# Designing a minibinder for an Actinomycetes deaminase

The target is a CMP/dCMP-type deaminase domain-containing protein from Actinomycetes.

Target sequence: MSELTAHRAWSALELPWQHAIAMAWKSYRDGGVAVGAVVTDDAGTVLGSGRNQRFATAAPRGLLAHAEMEALAAMPDDKELARRTRLYTTLHPCPMCLGATVVARVGHLAFGAYDPTWLGIEQLPQLNDEVQRRWPTIAGPLPGPIGEWLAVLPCLNTKGTLVQAMQRVSPSRAQLAQTIAKALNNGDEPPDTPDLALDRVWDLLIDFSRPQGERG

Starting minibinder: MSRRGRIYEHTYRRAVKPNDPTDLIYTIKSLKKQLEEAKAAGDTENARLLEDTIKKLEDYFKENF

The two are predicted to dock like this:
């Protein structure tokens, strides 16, 4: 049985995921927080996209410049369409973006990895009937090395709250992020595209994701 | 303009607004996948709408990047 490769794992991703991850990678290459988001209709038509631009030199920037906010802001103002939309985001939405998702009436949320800062915020529908009525169906996190890649990406350019939360929740994944950051900053120019970046760090991701139990 | 046409017009307008080649490349890829599906289904009206939109985005890409 052949080993799963970076190329096969990337090729198996739906286009909205490839798109969202490519947007995250662009923010990484710009020196920022690697988070990306895409909103599609139920046929896969791209209605909006975004990337974290907190540290951008031009607007939008700052604490509210999250990938999901940019993607959602681009959606048409059409409530019937909104309920059939799918938001793909590389990192689970924070409280602001989760609230925006509910207010925008997005039908489905697909997230790549948990944000350790906000664990437990999925309980929000228990607090308010309108939040519950609008609550999306939710899928995630992505399994295996792709999921680990997405969990590590936002940790690579920052020492902020997210990295501190990761150190508390999963010290081993925080260490993986440091190892990957070194591999990407070893003097070579970072890859232009996210699939090439995935290939460069694949062995580290696969080793971290491999089950410890042996198959007989 | 049909509802499908309005959706594709929206996709075009948002894709050229940020002038971002990464976003544009993937937007085109998504439309091309839908075009293949429309052709396979014999949906000639949808295929023509998709072809027109893809052409506009590809022309924009060539002119700007």
């Amino acid at each position: 049985m052949s080993e799963l490769t970076a190329h096969r794992a990337w090729s198996a991703l739906e286009l909205p995921w490839q798109h969202a991850i490519a947007m995250a990678w662009k923010s990484y290459r710009d020196g920022g927080v690697a988070v990306g988001a895409v909103v599609t209709d139920d046929a896969g038509t791209v209605l909006g996209s975004g990337r974290n631009q907190r540290f951008a030199t031009a607007a939008p920037r700052g604490l509210l410049a999250h990938a999901e906010m940019e993607a959602l802001a681009a959606m048409p103002d059409d409530k019937e369409l909104a309920r059939r939309t799918r938001l793909y985001t590389t990192l689970h939405p924070c409280p602001m973006c989760l609230g925006a998702t509910v207010v925008a009436r997005v039908g489905h949320l697909a997230f790549g990895a948990y944000d350790p800062t906000w664990l437990g915020i999925e309980q929000l529908p228990q607090l308010n009937d309108e939040v519950q009525r609008r609550w999306p169906t939710i899928a995630g996190p992505l399994p295996g090395p792709i999921g680990e890649w997405l969990a590590v990406l936002p940790c690579l350019n920052t020492k902020g709250t997210l990295v501190q939360a990761m150190q508390r929740v999963s010290p081993s994944r925080a260490q993986l992020a440091q190892t990957i950051a070194k591999a990407l900053n070893n003097g070579d120019e970072p890859p232009d595209t996210p699939d090439l970046a995935l290939d460069r760090v694949w062995d580290l991701l696969i080793d971290f994701s491999r089950p410890q139990g042996e198959r007989g | 303009m049909s509802r499908r046409g309005r959706i594709y017009e929206h996709t075009y307008r948002r894709a050229v607004k940020p002038n971002d080649p990464t976003d544009l490349i993937y937007t085109i890829k998504s439309l091309k996948k839908q075009l293949e599906e429309a052709k396979a289904a014999g949906d000639t009206e949808n295929a023509r709408l998709l072809e027109d939109t893809i052409k506009k985005l590809e022309d924009y890409f060539k002119e700007n990047f």

Every structure here, and every gain, loss or tie, is a computed estimate rather than a measurement.

## Helix 1 and the start of helix 2

The first design mutates the binder's arginine 3 to glutamate and threonine 22 to isoleucine. Arg3 sits near the target's like-charged Arg84, while Thr22 rests on its Ala22. I'd call the pair a predicted winner, and both mutations carry forward.

Glu3 forms a salt bridge with Arg84, and Ile22 also reaches the target's Lys26. Elsewhere, Ile7 picks up the target's Leu81, Ser30 hydrogen-bonds to its Gly44 backbone, and Gln34 meets its Ala43. Charge pairing and extra packing could both contribute.

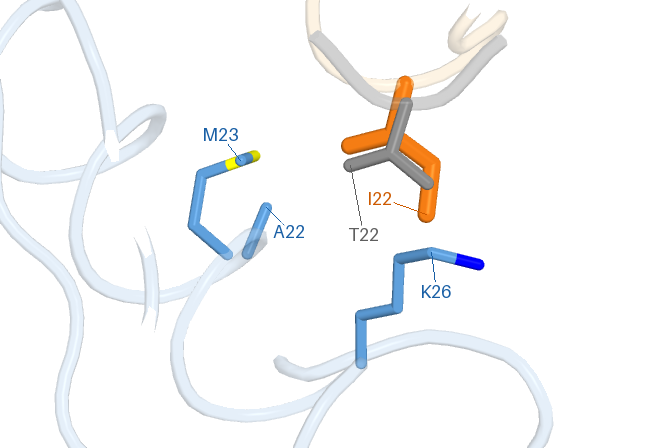
Threonine 22 to isoleucine, with the old side chain gray, the new one orange, and the target's Ala22, Met23 and Lys26 blue. Only one of the repeated predictions is pictured each time, with dashes for its possible hydrogen bonds; the text goes by what most predictions agree on, which may be fewer bonds.

Next come isoleucine 7 to arginine and aspartate 20 to tyrosine. Ile7 touches the target's Thr45 and Leu81, and Asp20, in a loop, lies against its Lys26. The computed verdict is strongly destabilizing for binding. No reliable bound arrangement emerges. Putting charge on a nonpolar contact or removing an acid beside lysine could be responsible.

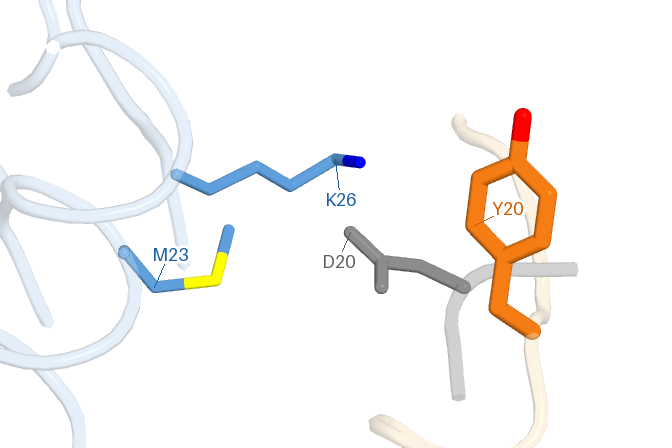
Aspartate 20 to tyrosine, overlaid on the earlier pose beside the target's Met23 and Lys26.

Lysine 62 to alanine changes a helix 3 residue with no consistent target contact. Predicted engagement is essentially unchanged, so the lysine stays. Alanine makes no lasting contact either.

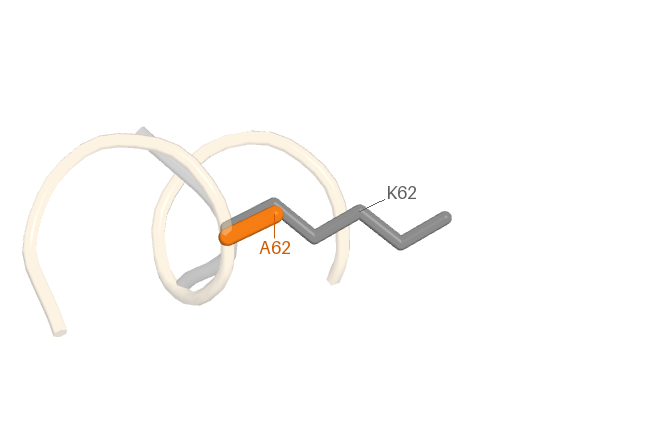
Lysine 62 to alanine, with no target residue near enough to draw.

The next design combines isoleucine 7 to valine with arginine 14 to lysine. Ile7 touches the target's Thr45 and Leu81, while Arg14 lies along its Leu47 and Gly48 and hydrogen-bonds to Ser49. Predicted affinity falls sharply.

Val7 keeps only Thr45. Lys14 touches Gly48 and the target's Ala74 but loses the hydrogen bond, and Gln34 leaves Ala43. Both replacements are shorter, so lost reach may explain the drop.

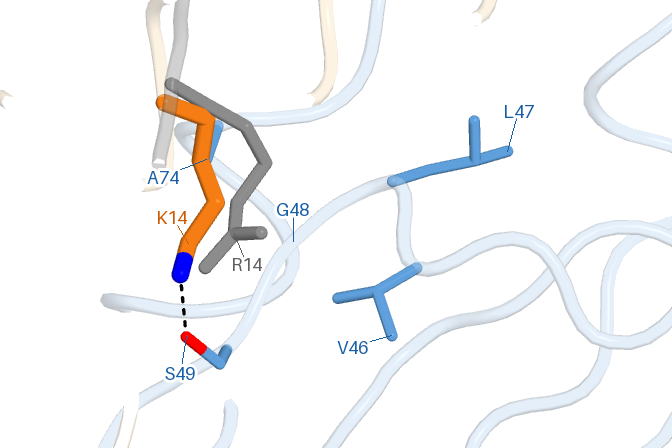
Arginine 14 to lysine, beside the target's Val46 through Ser49 and Ala74.

## The face of helix 2

Tyrosine 26 to methionine replaces a ring that covers the target's Gln18, His19 and Ala22. The model rates this an impaired binder relative to the best design so far. Met26 misses Ala22, and the Ser30 hydrogen bond and the Gln34 contact with Ala43 disappear. A flexible chain probably covers this helical surface less well than a broad ring.

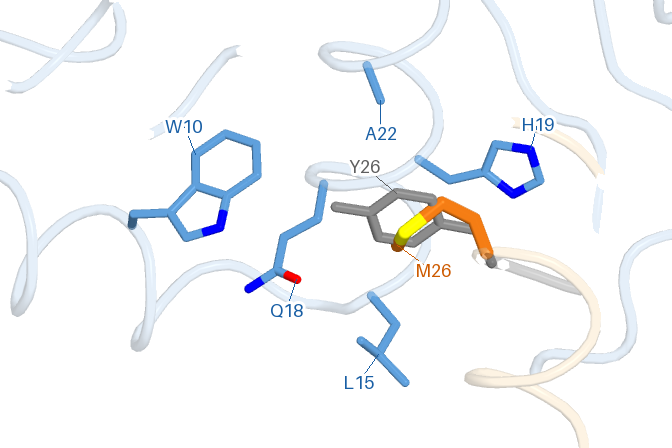
Tyrosine 26 to methionine, among the target's Leu15, Gln18, His19 and Ala22.

Isoleucine 22 to valine comes with threonine 44 to lysine. Ile22 touches the target's Ala22 and Lys26, while Thr44, in helix 3, has no regular partner. I'd call this neutral for predicted binding, and neither is kept. Val22 retains only Ala22, Lys44 finds no partner, and Ser30 loses its hydrogen bond, suggesting that the lost contacts are dispensable.

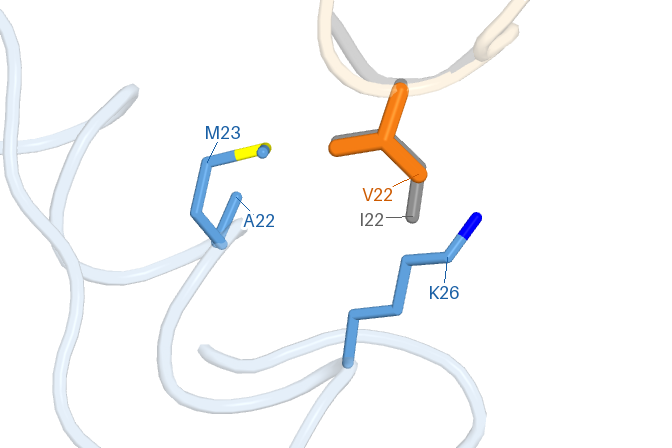
Isoleucine 22 to valine, near the target's Ala22, Met23 and Lys26.

Now lysine 29 goes to methionine and serine 30 to isoleucine. Lys29 leans on the target's Leu15, and Ser30 bonds to its Gly44 backbone. The pair is predicted to destabilize binding severely.

Met29 only grazes Leu15 and Gln18. Ile30 contacts Leu15 but gives up the hydrogen bond, while Gln34 trades packing on Ala43 for a bond to its backbone. A branched side chain may crowd position 30, though either mutation could be responsible.

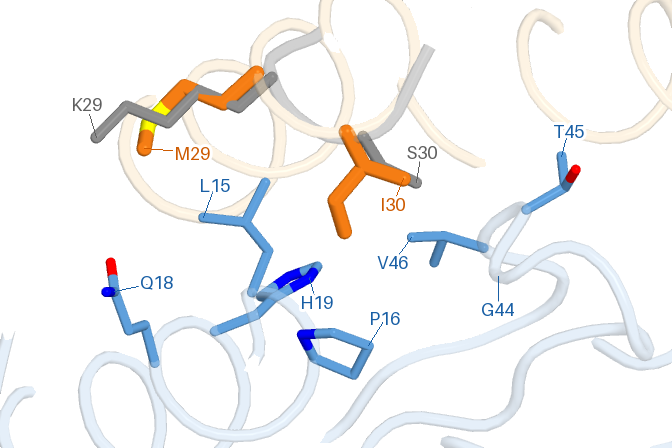
Lysine 29 to methionine and serine 30 to isoleucine, near the target's Leu15, Gln18, Gly44 and Val46.

## Along helix 1

Threonine 11 to tyrosine alters a residue that hydrogen-bonds to the backbone of the target's Val46. Modelled engagement wanes dramatically, and the binder has no dependable placement. Tyrosine carries its hydroxyl much farther out, on a ring that probably cannot fit so close to the target's strand.

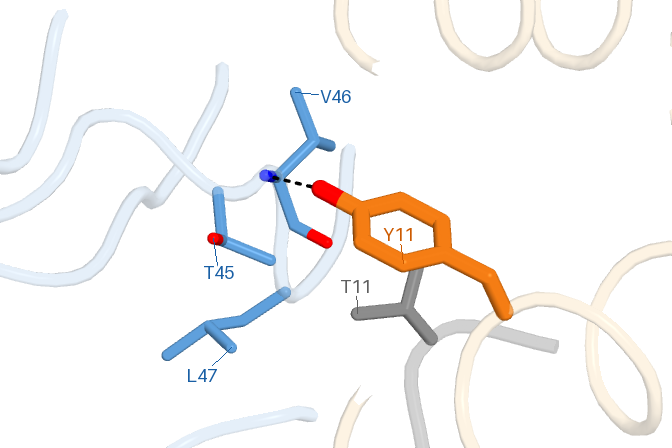
Threonine 11 to tyrosine, beside the target's Thr45, Val46 and Leu47.

Glutamate 3 to lysine reverses the charge that pairs with the target's Arg84. Predicted affinity weakens. Lys3 has no stable partner, and Ile7 loses the target's Leu81. This single mutation supports a preference for an acid here.

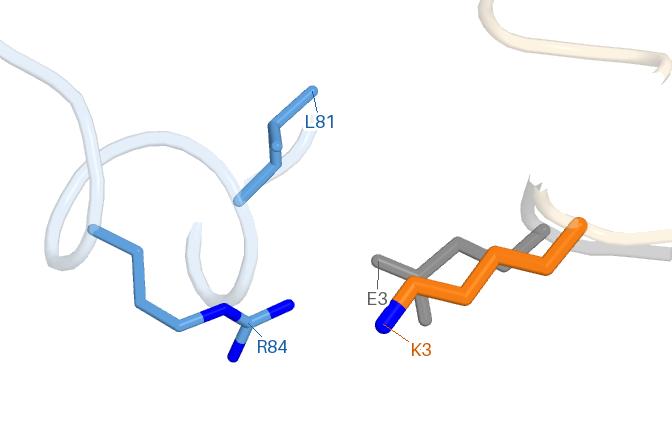
Glutamate 3 to lysine, near the target's Leu81 and Arg84.

## From the middle of helix 2 to its end

Tyrosine 26 to asparagine changes the residue spanning the target's Gln18, His19 and Ala22. The result is a badly impaired binder in the model, with no trustworthy bound position. Asparagine is probably too small and polar to replace the ring's packing.

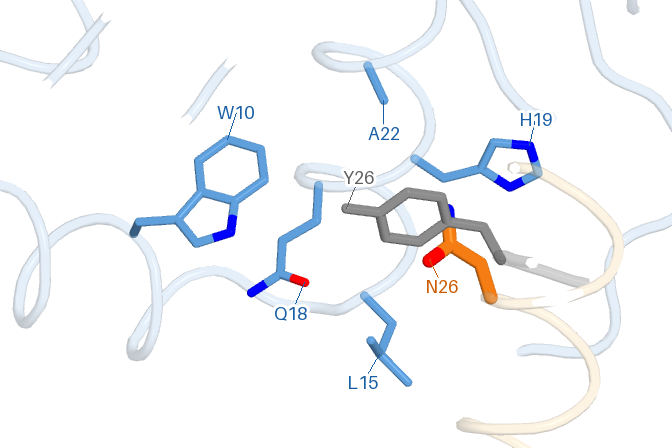
Tyrosine 26 to asparagine, overlaid on the earlier pose near the target's Gln18, His19 and Ala22.

Tyrosine 26 to lysine puts a long, charged side chain at the same site. I'd call it a heavy loser for predicted binding. The placement is again uncertain, suggesting that length cannot substitute for a flat, uncharged surface.

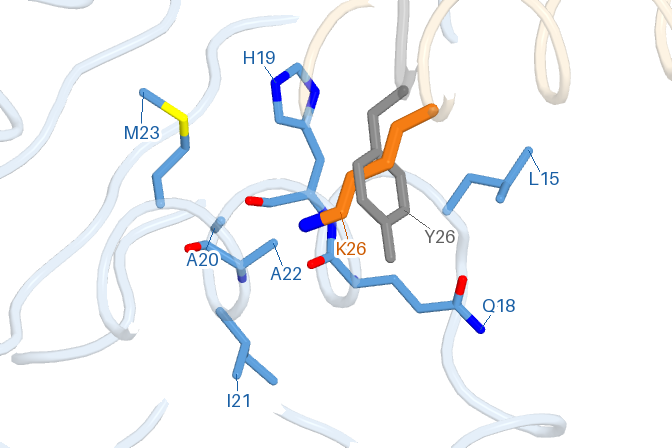
Tyrosine 26 to lysine, overlaid on the earlier pose near the target's Gln18, His19 and Ala22.

Glutamine 34 to isoleucine changes a residue that touches the target's Ala43 and Thr45 and hydrogen-bonds to the latter. The computed verdict is stabilizing, making this the best design so far.

Ile34 lies across the target's Ala43, Gly44 and Thr45. Nonpolar packing on this loop appears to outweigh losing the hydrogen bonds from both Gln34 and Ser30.

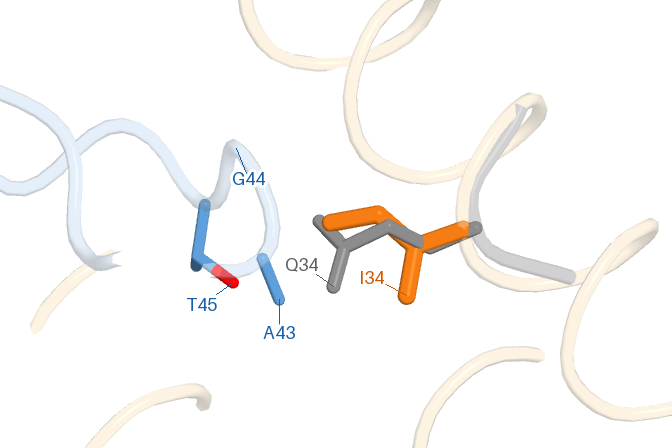
Glutamine 34 to isoleucine, against the target's Ala43, Gly44 and Thr45.

## Backbone contacts and the outer surface

Histidine 10 to phenylalanine is paired with serine 30 to alanine. His10 bonds to the backbones of the target's Leu47 and Ala74 and packs against Leu47 and Pro76. Ser30 now only brushes the target's Leu15, Gly44 and Val46. Predicted engagement declines.

Phe10 touches the target's Leu47, Met75 and Pro76 but cannot make histidine's hydrogen bonds, while Ala30 makes the same faint contacts as serine. The lost bonds are the likelier cause, though neither mutation is tested alone.

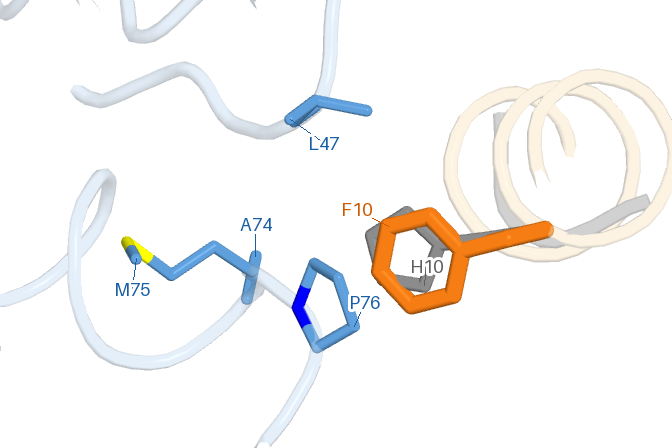
Histidine 10 to phenylalanine, among the target's Leu47, Ala74, Met75 and Pro76.

Glutamate 36 to alanine trims a helix 2 residue with no persistent target contact. Expected affinity stays about level, and the mutation is set aside. Ala36 also stays clear of the target.

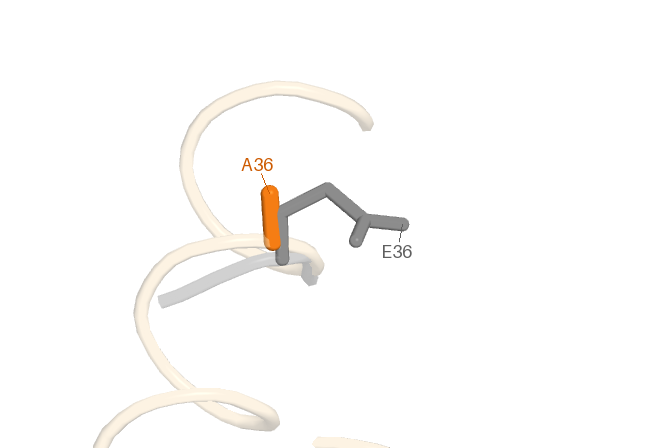
Glutamate 36 to alanine, with no target residue within drawing range.

Asparagine 46 to aspartate, in helix 3, comes with phenylalanine 65 to histidine at the binder's tail. Neither original residue consistently touches the target. The model reports an improved binder, and both mutations carry forward. Neither replacement gains a steady partner, so the contacts don't explain the improvement.

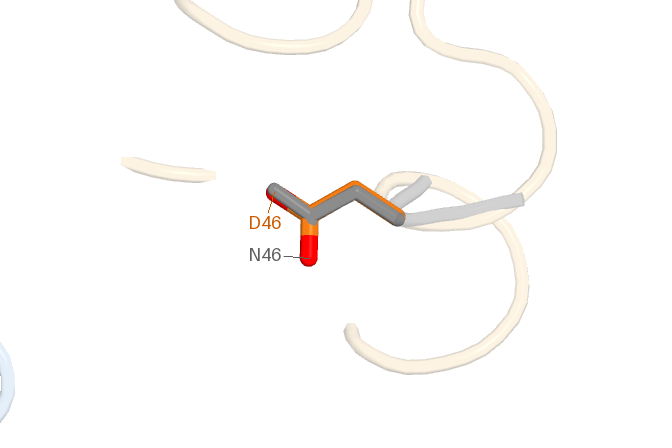
Asparagine 46 to aspartate, with no target residue close enough to show.

Phenylalanine 61 to tyrosine adds a hydroxyl to another helix 3 residue without a regular target partner. I'd call it a predicted tie, so Phe61 stays. The hydroxyl brings no lasting contact.

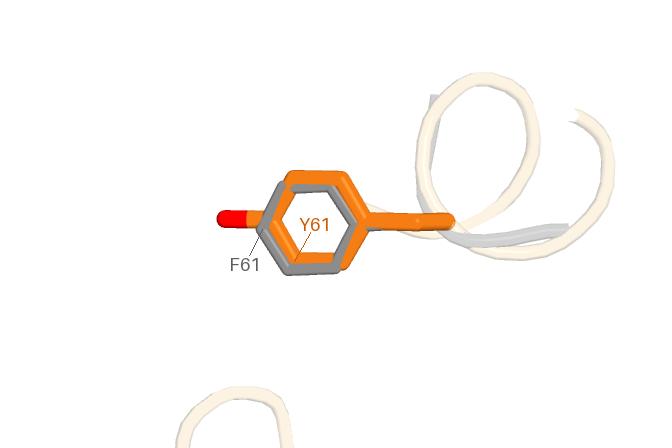
Phenylalanine 61 to tyrosine, with no target residue nearby to draw.

## Helices 1 and 2 around the target's loop

Tyrosine 26 to glutamate is combined with isoleucine 34 to methionine. Tyr26 covers the target's Gln18, His19 and Ala22, and Ile34 its Ala43 through Thr45. Predicted binding is greatly destabilized, with no convincing bound arrangement. Losing the ring would fit the other results at position 26, but methionine's share is unknown.

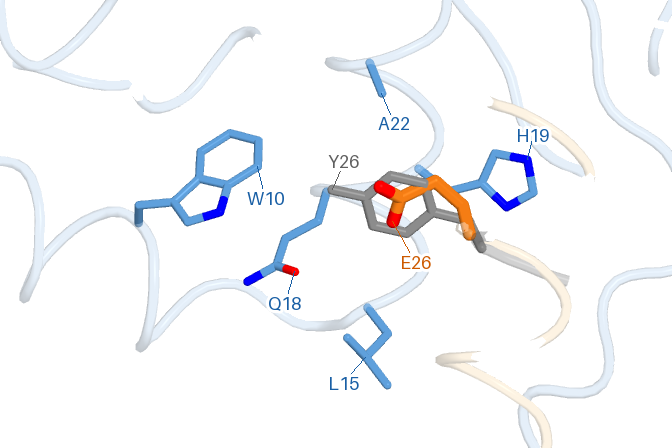
Tyrosine 26 to glutamate, near the target's Gln18, His19 and Ala22.

Tyrosine 8 to leucine comes with glutamate 63 to alanine. Tyr8 rests on the target's Thr45, while Glu63 has no steady partner. Modelled engagement holds about even, and neither is adopted. Leu8 only skims Thr45 and Ala63 stays out of contact, but Thr11 now packs against Thr45, perhaps compensating.

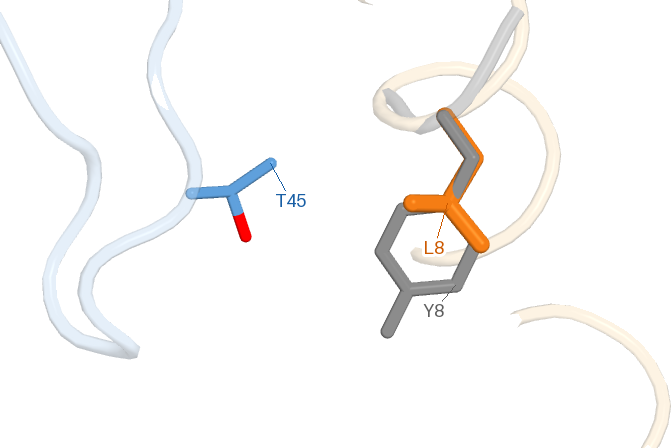
Tyrosine 8 to leucine, beside the target's Thr45.

## What this target wants

The best design overall carries Glu3, Ile22, Ile34, Asp46 and His65. It is predicted to bind far better than the start, with a confidently modelled interface.

Final sequence: MSERGRIYEHTYRRAVKPNDPIDLIYTIKSLKKILEEAKAAGDTEDARLLEDTIKKLEDYFKENH

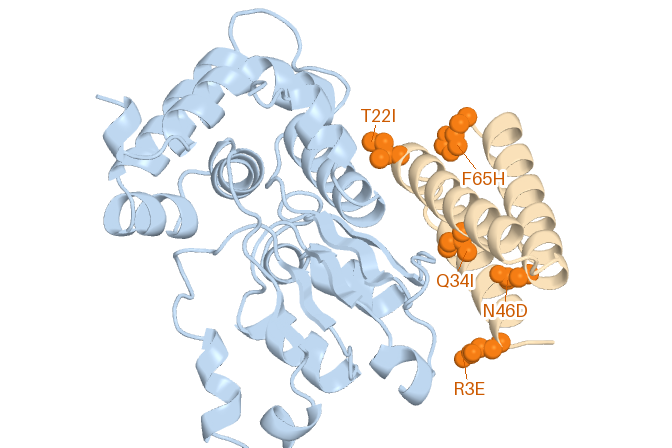
The final complex, with the target pale blue, the binder pale orange, and side chains that differ from the start as orange spheres.

On helix 1, the predictions favor an acid at position 3 facing the target's Arg84, and a small hydrogen-bonding residue, Thr11, against its Val46 backbone. They also support keeping Ile7 for packing and His10 and Arg14 for hydrogen bonds, although that evidence comes from paired mutations.

On helix 2, they favor tyrosine at 26 over the target's Gln18, His19 and Ala22, isoleucine at 34 on its Ala43 to Thr45 loop, and a branched nonpolar residue at 22. The binder's Asp23 bonds to the target's His19 and Ser49 but is never varied.

The predictions argue against positive charge at 3, a bulky ring at 11, and flexible or small polar replacements for Tyr26. Extra hydrophobicity is not a general remedy: it is favored at 34, but the designs that add it at 10, or at 29 and 30, fare worse.